# Designing a minibinder against ribosomal protein uS9

The target is uS9, a protein of the small ribosomal subunit from Mycoplasmoides gallisepticum.

Target sequence: MAVVTFKGLGRRKSSTALVKLTPGSGKLVINNRKAEDYFPNKIVIQDMRQPLEVTKTASIYDINVVVNGGGFTGQAGAIRLGIARALVNMNPELKKQLKQHKLVTRDARVKERKKFGLYGARRAPQFTKR

Starting binder, 65 residues: SEEEEREEREDKIMMMIYDVLEDGSYSREQKIRILQSVLRLIRENPDLYDEEVYQQVRNLLRKLQ

Predicted complex (target, then binder):
Amino acid sequence: MAVVTFKGLGRRKSSTALVKLTPGSGKLVINNRKAEDYFPNKIVIQDMRQPLEVTKTASIYDINVVVNGGGFTGQAGAIRLGIARALVNMNPELKKQLKQHKLVTRDARVKERKKFGLYGARRAPQFTKR
Amino acid sequence: SEEEEREEREDKIMMMIYDVLEDGSYSREQKIRILQSVLRLIRENPDLYDEEVYQQVRNLLRKLQ
């Protein structure tokens, strides 16, 4: 029997987290390290596990995360969103519950978006030597 | 909304990239070429992709090289 894996992708600022849920006992591994070794602040770990707590699924899935880019805050937010999205992939009925707690959307304040090539005072193309 | 459409477009391309990176049937060079093609796509479509996505893909490419 193939092991069923549910994936969710979360992005926050420059950070991207791919989250995989597999049946298990609630272990959280980030970039091949225990979550507590990756993020020494346990408040951060508690915050990122919030989707699991809200849906009461914290003890039935192992959570494997590959996270890249950004800093501490961005990675933690990306992971939390990724967990929420993986749970929705596993059981779409959880989406309403997670939405009520604001866990399935990018919850950052709206920020001015920067298009590639239009950033700043039109950063000089190399060709013009500004 | 337009913002939601942009985010979904960006999320789809990032998910495709991670699927490629995890797929053992792609060689390292194939992964590099795919990421370079994605960077080119983003550069050619600045209205469709945020600079943040370009930076994320570039960082992933750097780790392969």

The target site includes strand residues such as L9, T16, L18, V66 and N68, loop residues such as K13, S14 and R106, and further positive charges at K7, R11, K20 and R85. All structures and outcomes here are model predictions, and experiments might show something different. Each design is made from, and compared with, the best one so far, called the current lead. Mutations always refer to the binder.

1. Problem: The starting binder has no reliable placement on the target, so its contacts are unknown. How does P46→V, in a loop, stack up against it? Solution: Roughly level in predicted binding. The placement remains uncertain, and the starting binder stays the current lead.

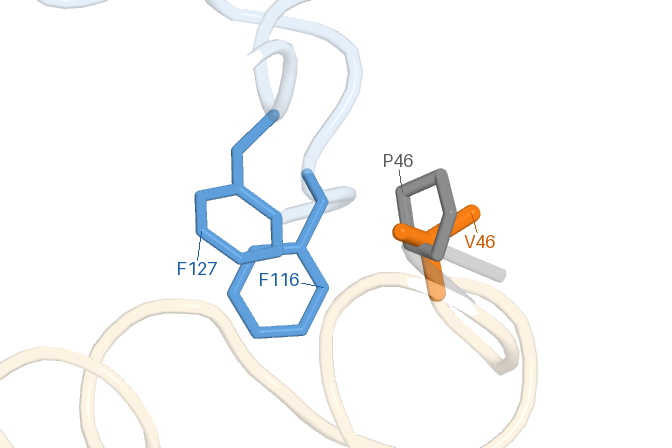
P46→V with target F116 and F127, showing the old side chain in gray, the new one in orange and target residues in blue. In every panel, a dashed line is a polar contact in that particular model; the discussion ignores those that don't recur across predictions.

2. Problem: D11, in helix 1, likewise has no known partner. Would D11→E help or hurt the interaction? Solution: Neither, really, as modelled. Glutamate carries the same charge on a longer arm, but the binder still finds no definite position. D11 stays.

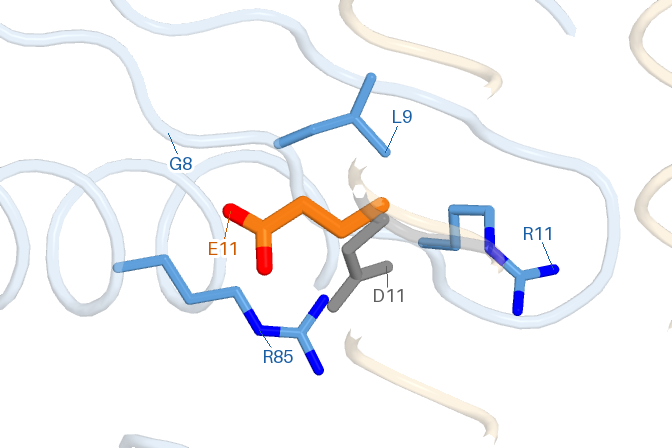
D11→E with target L9, R11 and R85.

3. Problem: S1→G changes the first residue, while V53→F and L60→K change helix 3, all without established contacts. Keep, cut, or indifferent? Solution: Indifferent; predicted binding is flat, and none is carried forward. A tie between two designs that cannot be placed says little about what these positions tolerate.

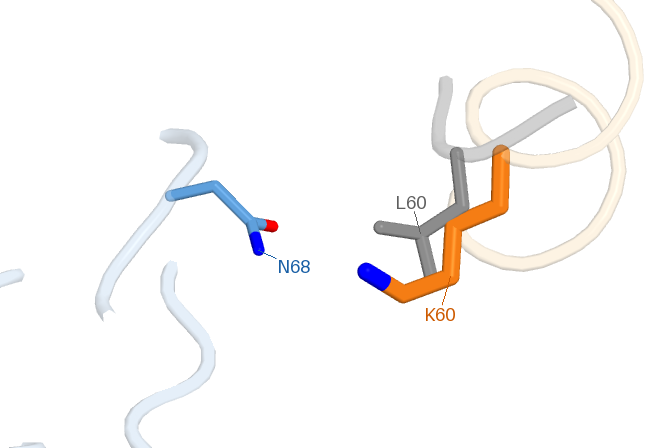
L60→K with target N68.

4. Problem: Contacts are also undefined for binder Y18 in helix 1 and K63 in helix 3. Would Y18→L with K63→A compromise the binder's hold? Solution: Unlikely; the hold is predicted to tighten greatly, and this becomes the current lead. The binder now has a defined position, with its L18 against the target's L18 and its A63 grazing target N68. Removing a lysine near a positively charged target may relieve repulsion, but this design cannot separate the two mutations.

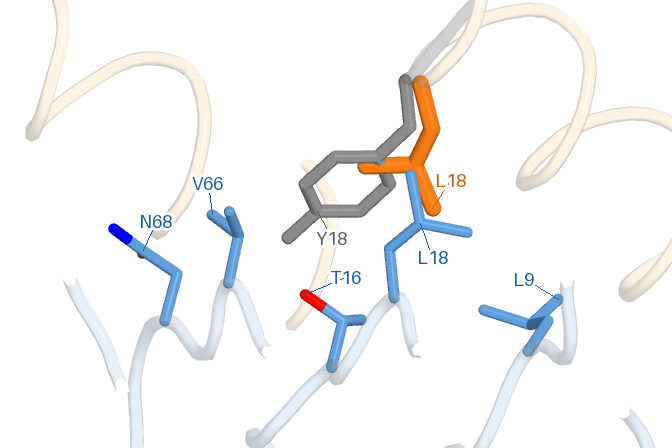
Y18→L with target L9, T16, L18, V66 and N68.

5. Problem: Binder K12, in helix 1, has no lasting target contact, while L60 rests against target N68. How does K12→D with L60→K compare with the current lead? Solution: Far behind in predicted binding, so both are dropped. The binder loses its defined placement. Lysine may be costly where leucine packs, a cost that design 3 could hide because it has no settled interface to lose. K12→D may also contribute.

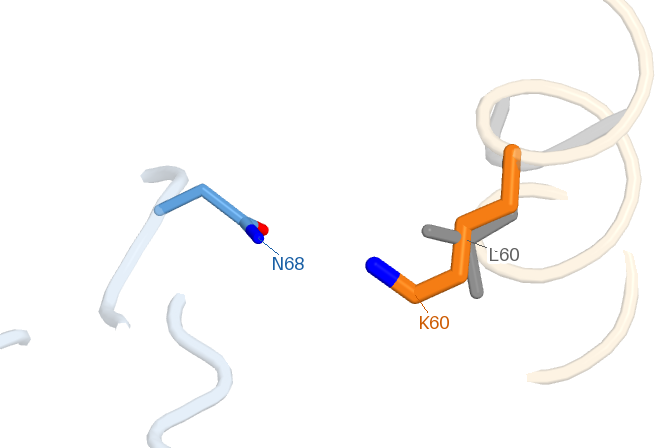
L60→K with target N68, the old binder overlaid on the new pose.

6. Problem: Binder E7, in helix 1, brushes target R11 and R106. In helix 3, E52 lies against target K13, hydrogen-bonds to its backbone and forms a salt bridge with R106. Binder Q56 hydrogen-bonds to target R11 and the K13 backbone while touching R11, S14 and T16. Would E7→T, E52→Q and Q56→Y together help or hurt? Solution: Hurt badly, by prediction, and the current lead stands. No dependable complex emerges. Losing two negative charges and putting a bulky ring into a polar network are both plausible causes.

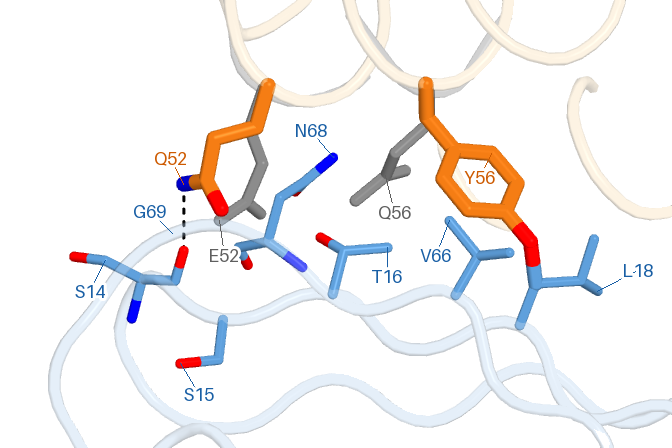
E52→Q and Q56→Y with target S14, T16 and N68, the old binder overlaid on the new pose.

7. Problem: Binder L18 touches target L18, binder E52 engages target K13 and R106, and binder A63 just reaches target N68. What is your call on L18→Y, E52→I and A63→D: keep, cut, or indifferent? Solution: Keep; predicted binding improves slightly, and all three enter the current lead. Y18 spreads over target L9, T16 and L18 and hydrogen-bonds to T16 and N68. I52 leans on target K13 and S14, and D63 hydrogen-bonds to target N68. These gains may narrowly outweigh the lost bonds of E52. Since the original tyrosine fits here, the gain in design 4 may owe more to removing K63.

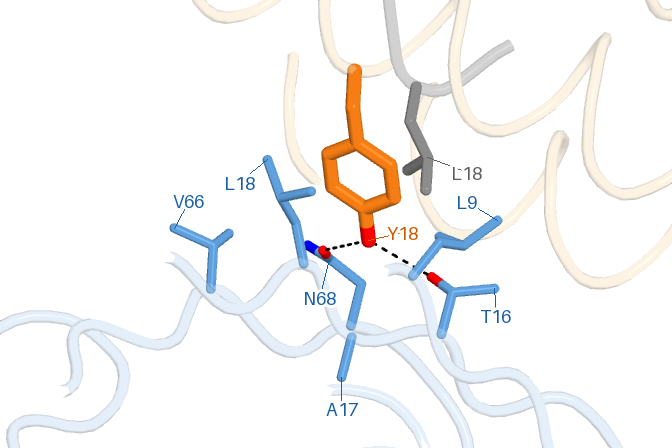
L18→Y with target L9, T16, L18 and N68.

8. Problem: Binder E7 now lies against target R106, and D63 bonds to target N68. Would E7→W with D63→S compromise the hold? Solution: Unlikely; the computed hold stays about the same, and neither is adopted. W7 contacts target R11 and R106, and binder E3 meets target V110. However, S63 hardly reaches target N68, and binder Y18 loses its bond to that residue. Added packing may offset the missing hydrogen bonds.

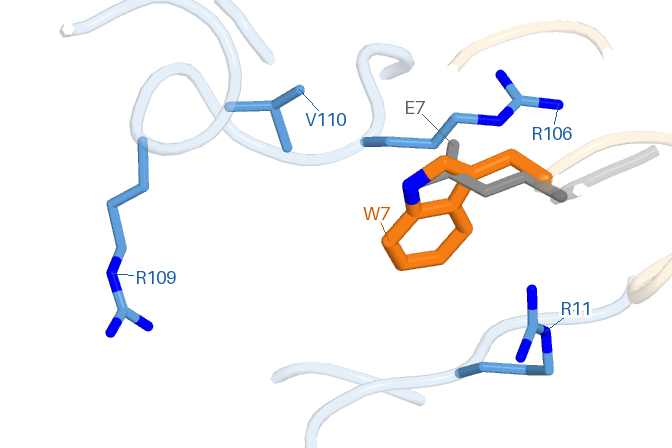
E7→W with target R11, R106 and V110.

9. Problem: Binder I13, in helix 1, has no regular target partner, I52 rests on target K13 and S14, and D63 bonds to target N68. How does a design with I13→L, I52→E and D63→E stack up? Solution: Behind the current lead in predicted binding, so it is set aside. L13 still has no partner, E52 touches target K13 and pairs with R113, and E63 keeps the bond to target N68. Binder Y18 loses its own bond to N68, and binder R6 comes close to the like charge of target R113. Those changes may outweigh the gains, which include binder E3 reaching target K111.

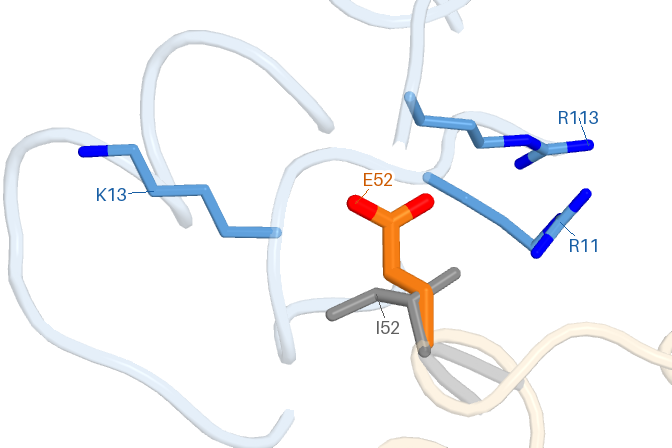
I52→E with target R11, K13 and R113, the old binder overlaid on the new pose.

10. Problem: Binder Y18 covers target L9, T16 and L18 and bonds to T16 and N68, while binder D50, in a loop, makes no consistent contact. Would Y18→T with D50→Y help or hurt? Solution: Hurt, with a large predicted loss, so neither is kept. T18 reaches only target L18, and Y50 settles against target R113, K114 and K115. The binder shifts, and its D11, M14 and M15 all leave target L9. Threonine is probably too small to replace the ring, although Y50 may also draw the binder out of position.

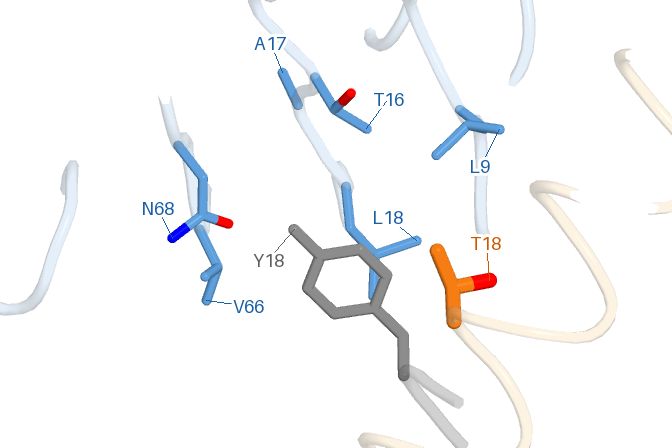
Y18→T with target L9, T16, L18 and N68.

11. Problem: Binder N59, in helix 3, hydrogen-bonds to the backbone of target S14 and touches G69. Is N59→Y one to keep, one to cut, or indifferent? Solution: Indifferent; modelled binding is flat, and N59 stays. Tyrosine lies against target S14 and G69 without the hydrogen bond. The binder shifts, bringing its R6 to target Y119 and its E7 to target K114, while its M15 leaves target L9. The exchanges appear to cancel.

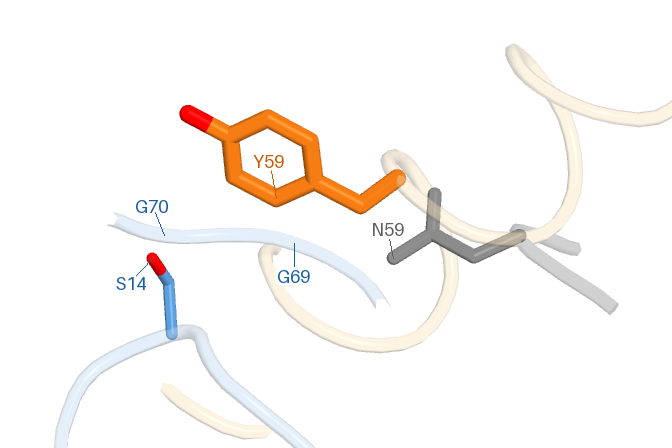
N59→Y with target S14, G69 and G70.

12. Problem: Binder Y18 spans the target strands, Q56 bonds to target R11 and K13, and E44, in helix 2, has no stable contact. Would Y18→Q, E44→K and Q56→E compromise the hold? Solution: Yes, severely, in the prediction, and all are discarded. The binder can no longer be placed reliably. Glutamine lacks tyrosine's broad ring, and charged glutamate cannot donate hydrogen bonds as Q56 can. Either could matter, as could the positive charge of K44.

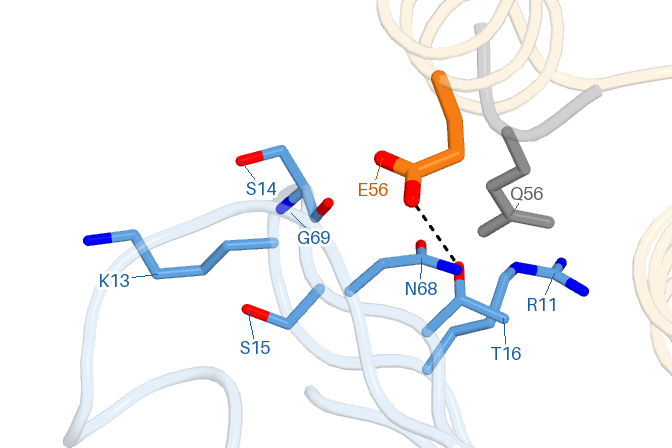
Q56→E with target R11, K13, S14 and T16.

13. Problem: Binder L60 sits against target N68. How does L60→I measure up to the current lead? Solution: Far ahead in predicted binding, making it the new current lead. I60 still rests on target N68, and binder Y18 now also reaches target V66. Isoleucine branches closer to the backbone than leucine, which may let the helices seat more snugly. This single mutation earns the credit, though the contacts hardly explain so large an effect.

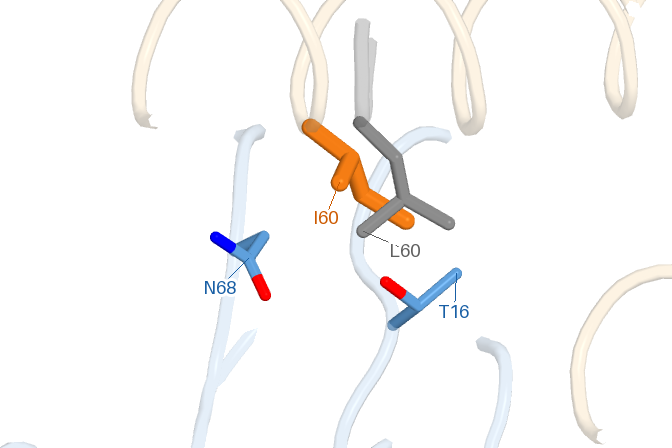
L60→I with target T16 and N68.

14. Problem: Binder Y18 now covers target L9, T16, L18 and V66, and its helix neighbor D19 forms a salt bridge with target K7. Would Y18→V with D19→W help or hurt? Solution: Hurt greatly, as computed, so the current lead remains. V18 touches only target L18, and W19 finds no lasting partner. The binder shifts, gaining contacts at its N-terminus but losing packing by M14, M15 and Q56. Giving up both the ring and the charge pair probably unseats helix 1.

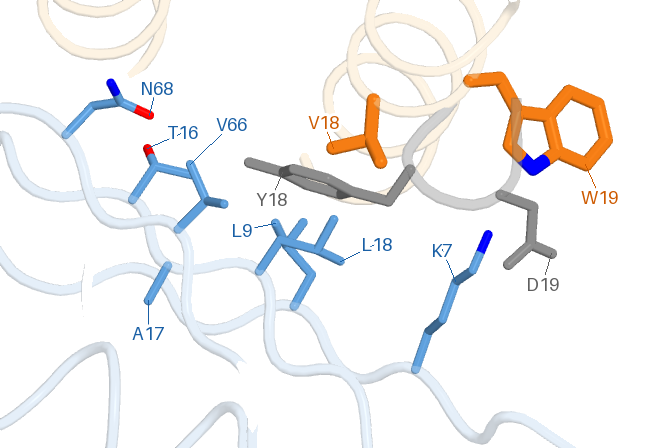
Y18→V and D19→W with target K7, L9, T16 and L18.

15. Problem: Binder Y18 and Q56 both press on target T16, and each makes hydrogen bonds of its own. What about Y18→T with Q56→E: keep, cut, or indifferent? Solution: Cut; predicted binding worsens sharply. No trustworthy arrangement remains. The result echoes designs 10 and 12 without their mutations at positions 50 and 44, which suggests that Y18, Q56 or both are central to the interface.

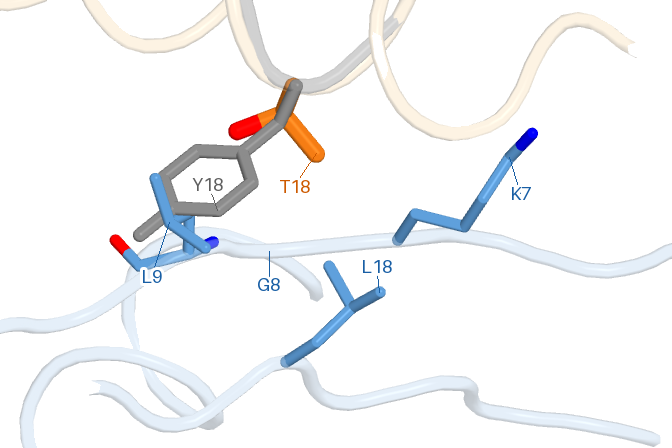
Y18→T with target K7, L9 and L18, the old binder overlaid on the new pose.

16. Problem: In helix 1, binder E3 skims target V110 and K111, and E10 forms a salt bridge with target R11. Binder I60 rests on target N68. Would E3→Y, E10→Y and I60→T compromise the hold? Solution: Yes, the expected hold is far weaker, and none is retained. The placement becomes uncertain. Threonine shares isoleucine's early branching but is smaller and more polar, so it may pack poorly. Removing two acids may also reduce attraction to the target.

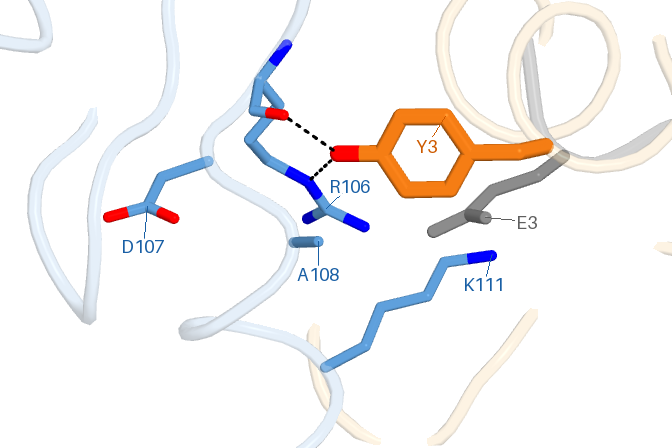
E3→Y with target R106 and K111, the old binder overlaid on the new pose.

17. Problem: Binder E7 lies along target R106 and forms a salt bridge with it. How does E7→D stack up against the current lead? Solution: Behind it in predicted binding, so E7 stays. D7 keeps both interactions and adds a salt bridge to target R109. Binder E3 and E4 gain bridges too, but binder E22, farther along helix 1, loses its bridge to target K7. The shorter side chain may draw one end of the helix inward at the other's expense. More salt bridges need not mean a better design.

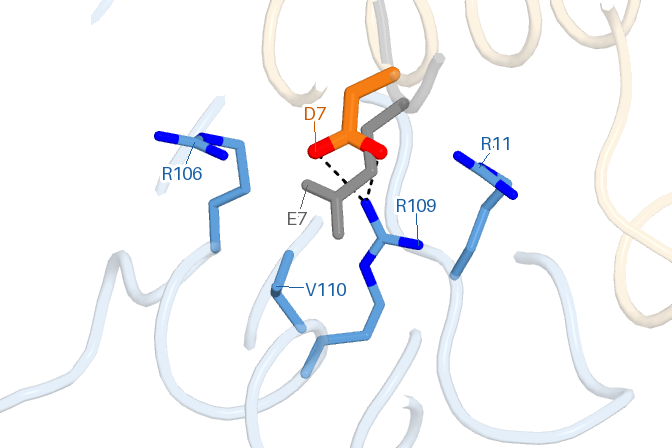
E7→D with target R11, R106 and R109.

18. Problem: Binder Y18 covers the strand patch and bonds to target T16 and N68, while binder E22 pairs with target K7 and K20. Would Y18→H with E22→Q help or hurt? Solution: Hurt, by a wide predicted margin, and both are dropped. H18 contacts only target L18, and Q22 makes just a hydrogen bond to target K20. Binder D11 and M15 also lose packing, though E3 and E7 gain salt bridges. The smaller ring and the missing charge may share the blame.

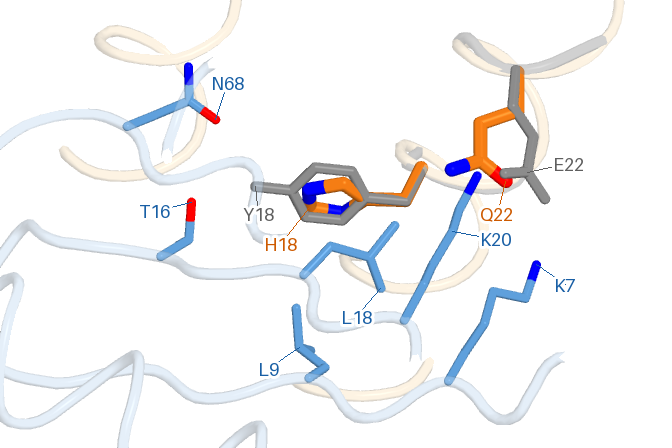
Y18→H and E22→Q with target K7, L18 and K20, the old binder overlaid on the new pose.

The best overall is design 13, which differs from the start by E52→I, L60→I and K63→D. It has a confidently modelled interface and far better predicted binding than the start.

Final sequence: SEEEEREEREDKIMMMIYDVLEDGSYSREQKIRILQSVLRLIRENPDLYDEIVYQQVRNILRDLQ

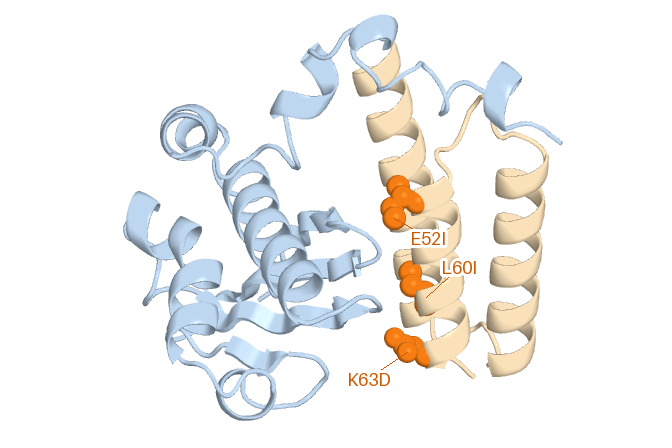
The whole final complex, with the target in pale blue, the binder in pale orange and side chains that differ from the start as orange spheres.

The predictions favor a binder that lays helices 1 and 3 across the target's strands. At the center, binder M14, M15 and Y18 cover target L9, T16, L18 and V66, with tyrosine supplying both a broad surface and hydrogen bonds. Leucine can also serve at binder position 18, whereas every design with threonine, valine, glutamine or histidine there fares far worse, always alongside other mutations. Around this center, the binder's acidic E7, E10, D11, D19 and E22 meet target arginines and lysines, with glutamate preferred over aspartate at position 7.

On helix 3, the clearest preference is for isoleucine over leucine at 60. The favored combination also has isoleucine at 52, a hydrogen-bonding glutamine at 56 and aspartate at 63, while position 59 accepts asparagine or tyrosine. On the less certain evidence of combined mutations, the predictions argue against lysine at 60 or 63, threonine at 60, replacing Q56, and removing the acids at 10, 19 and 22 that face the target's positive charges.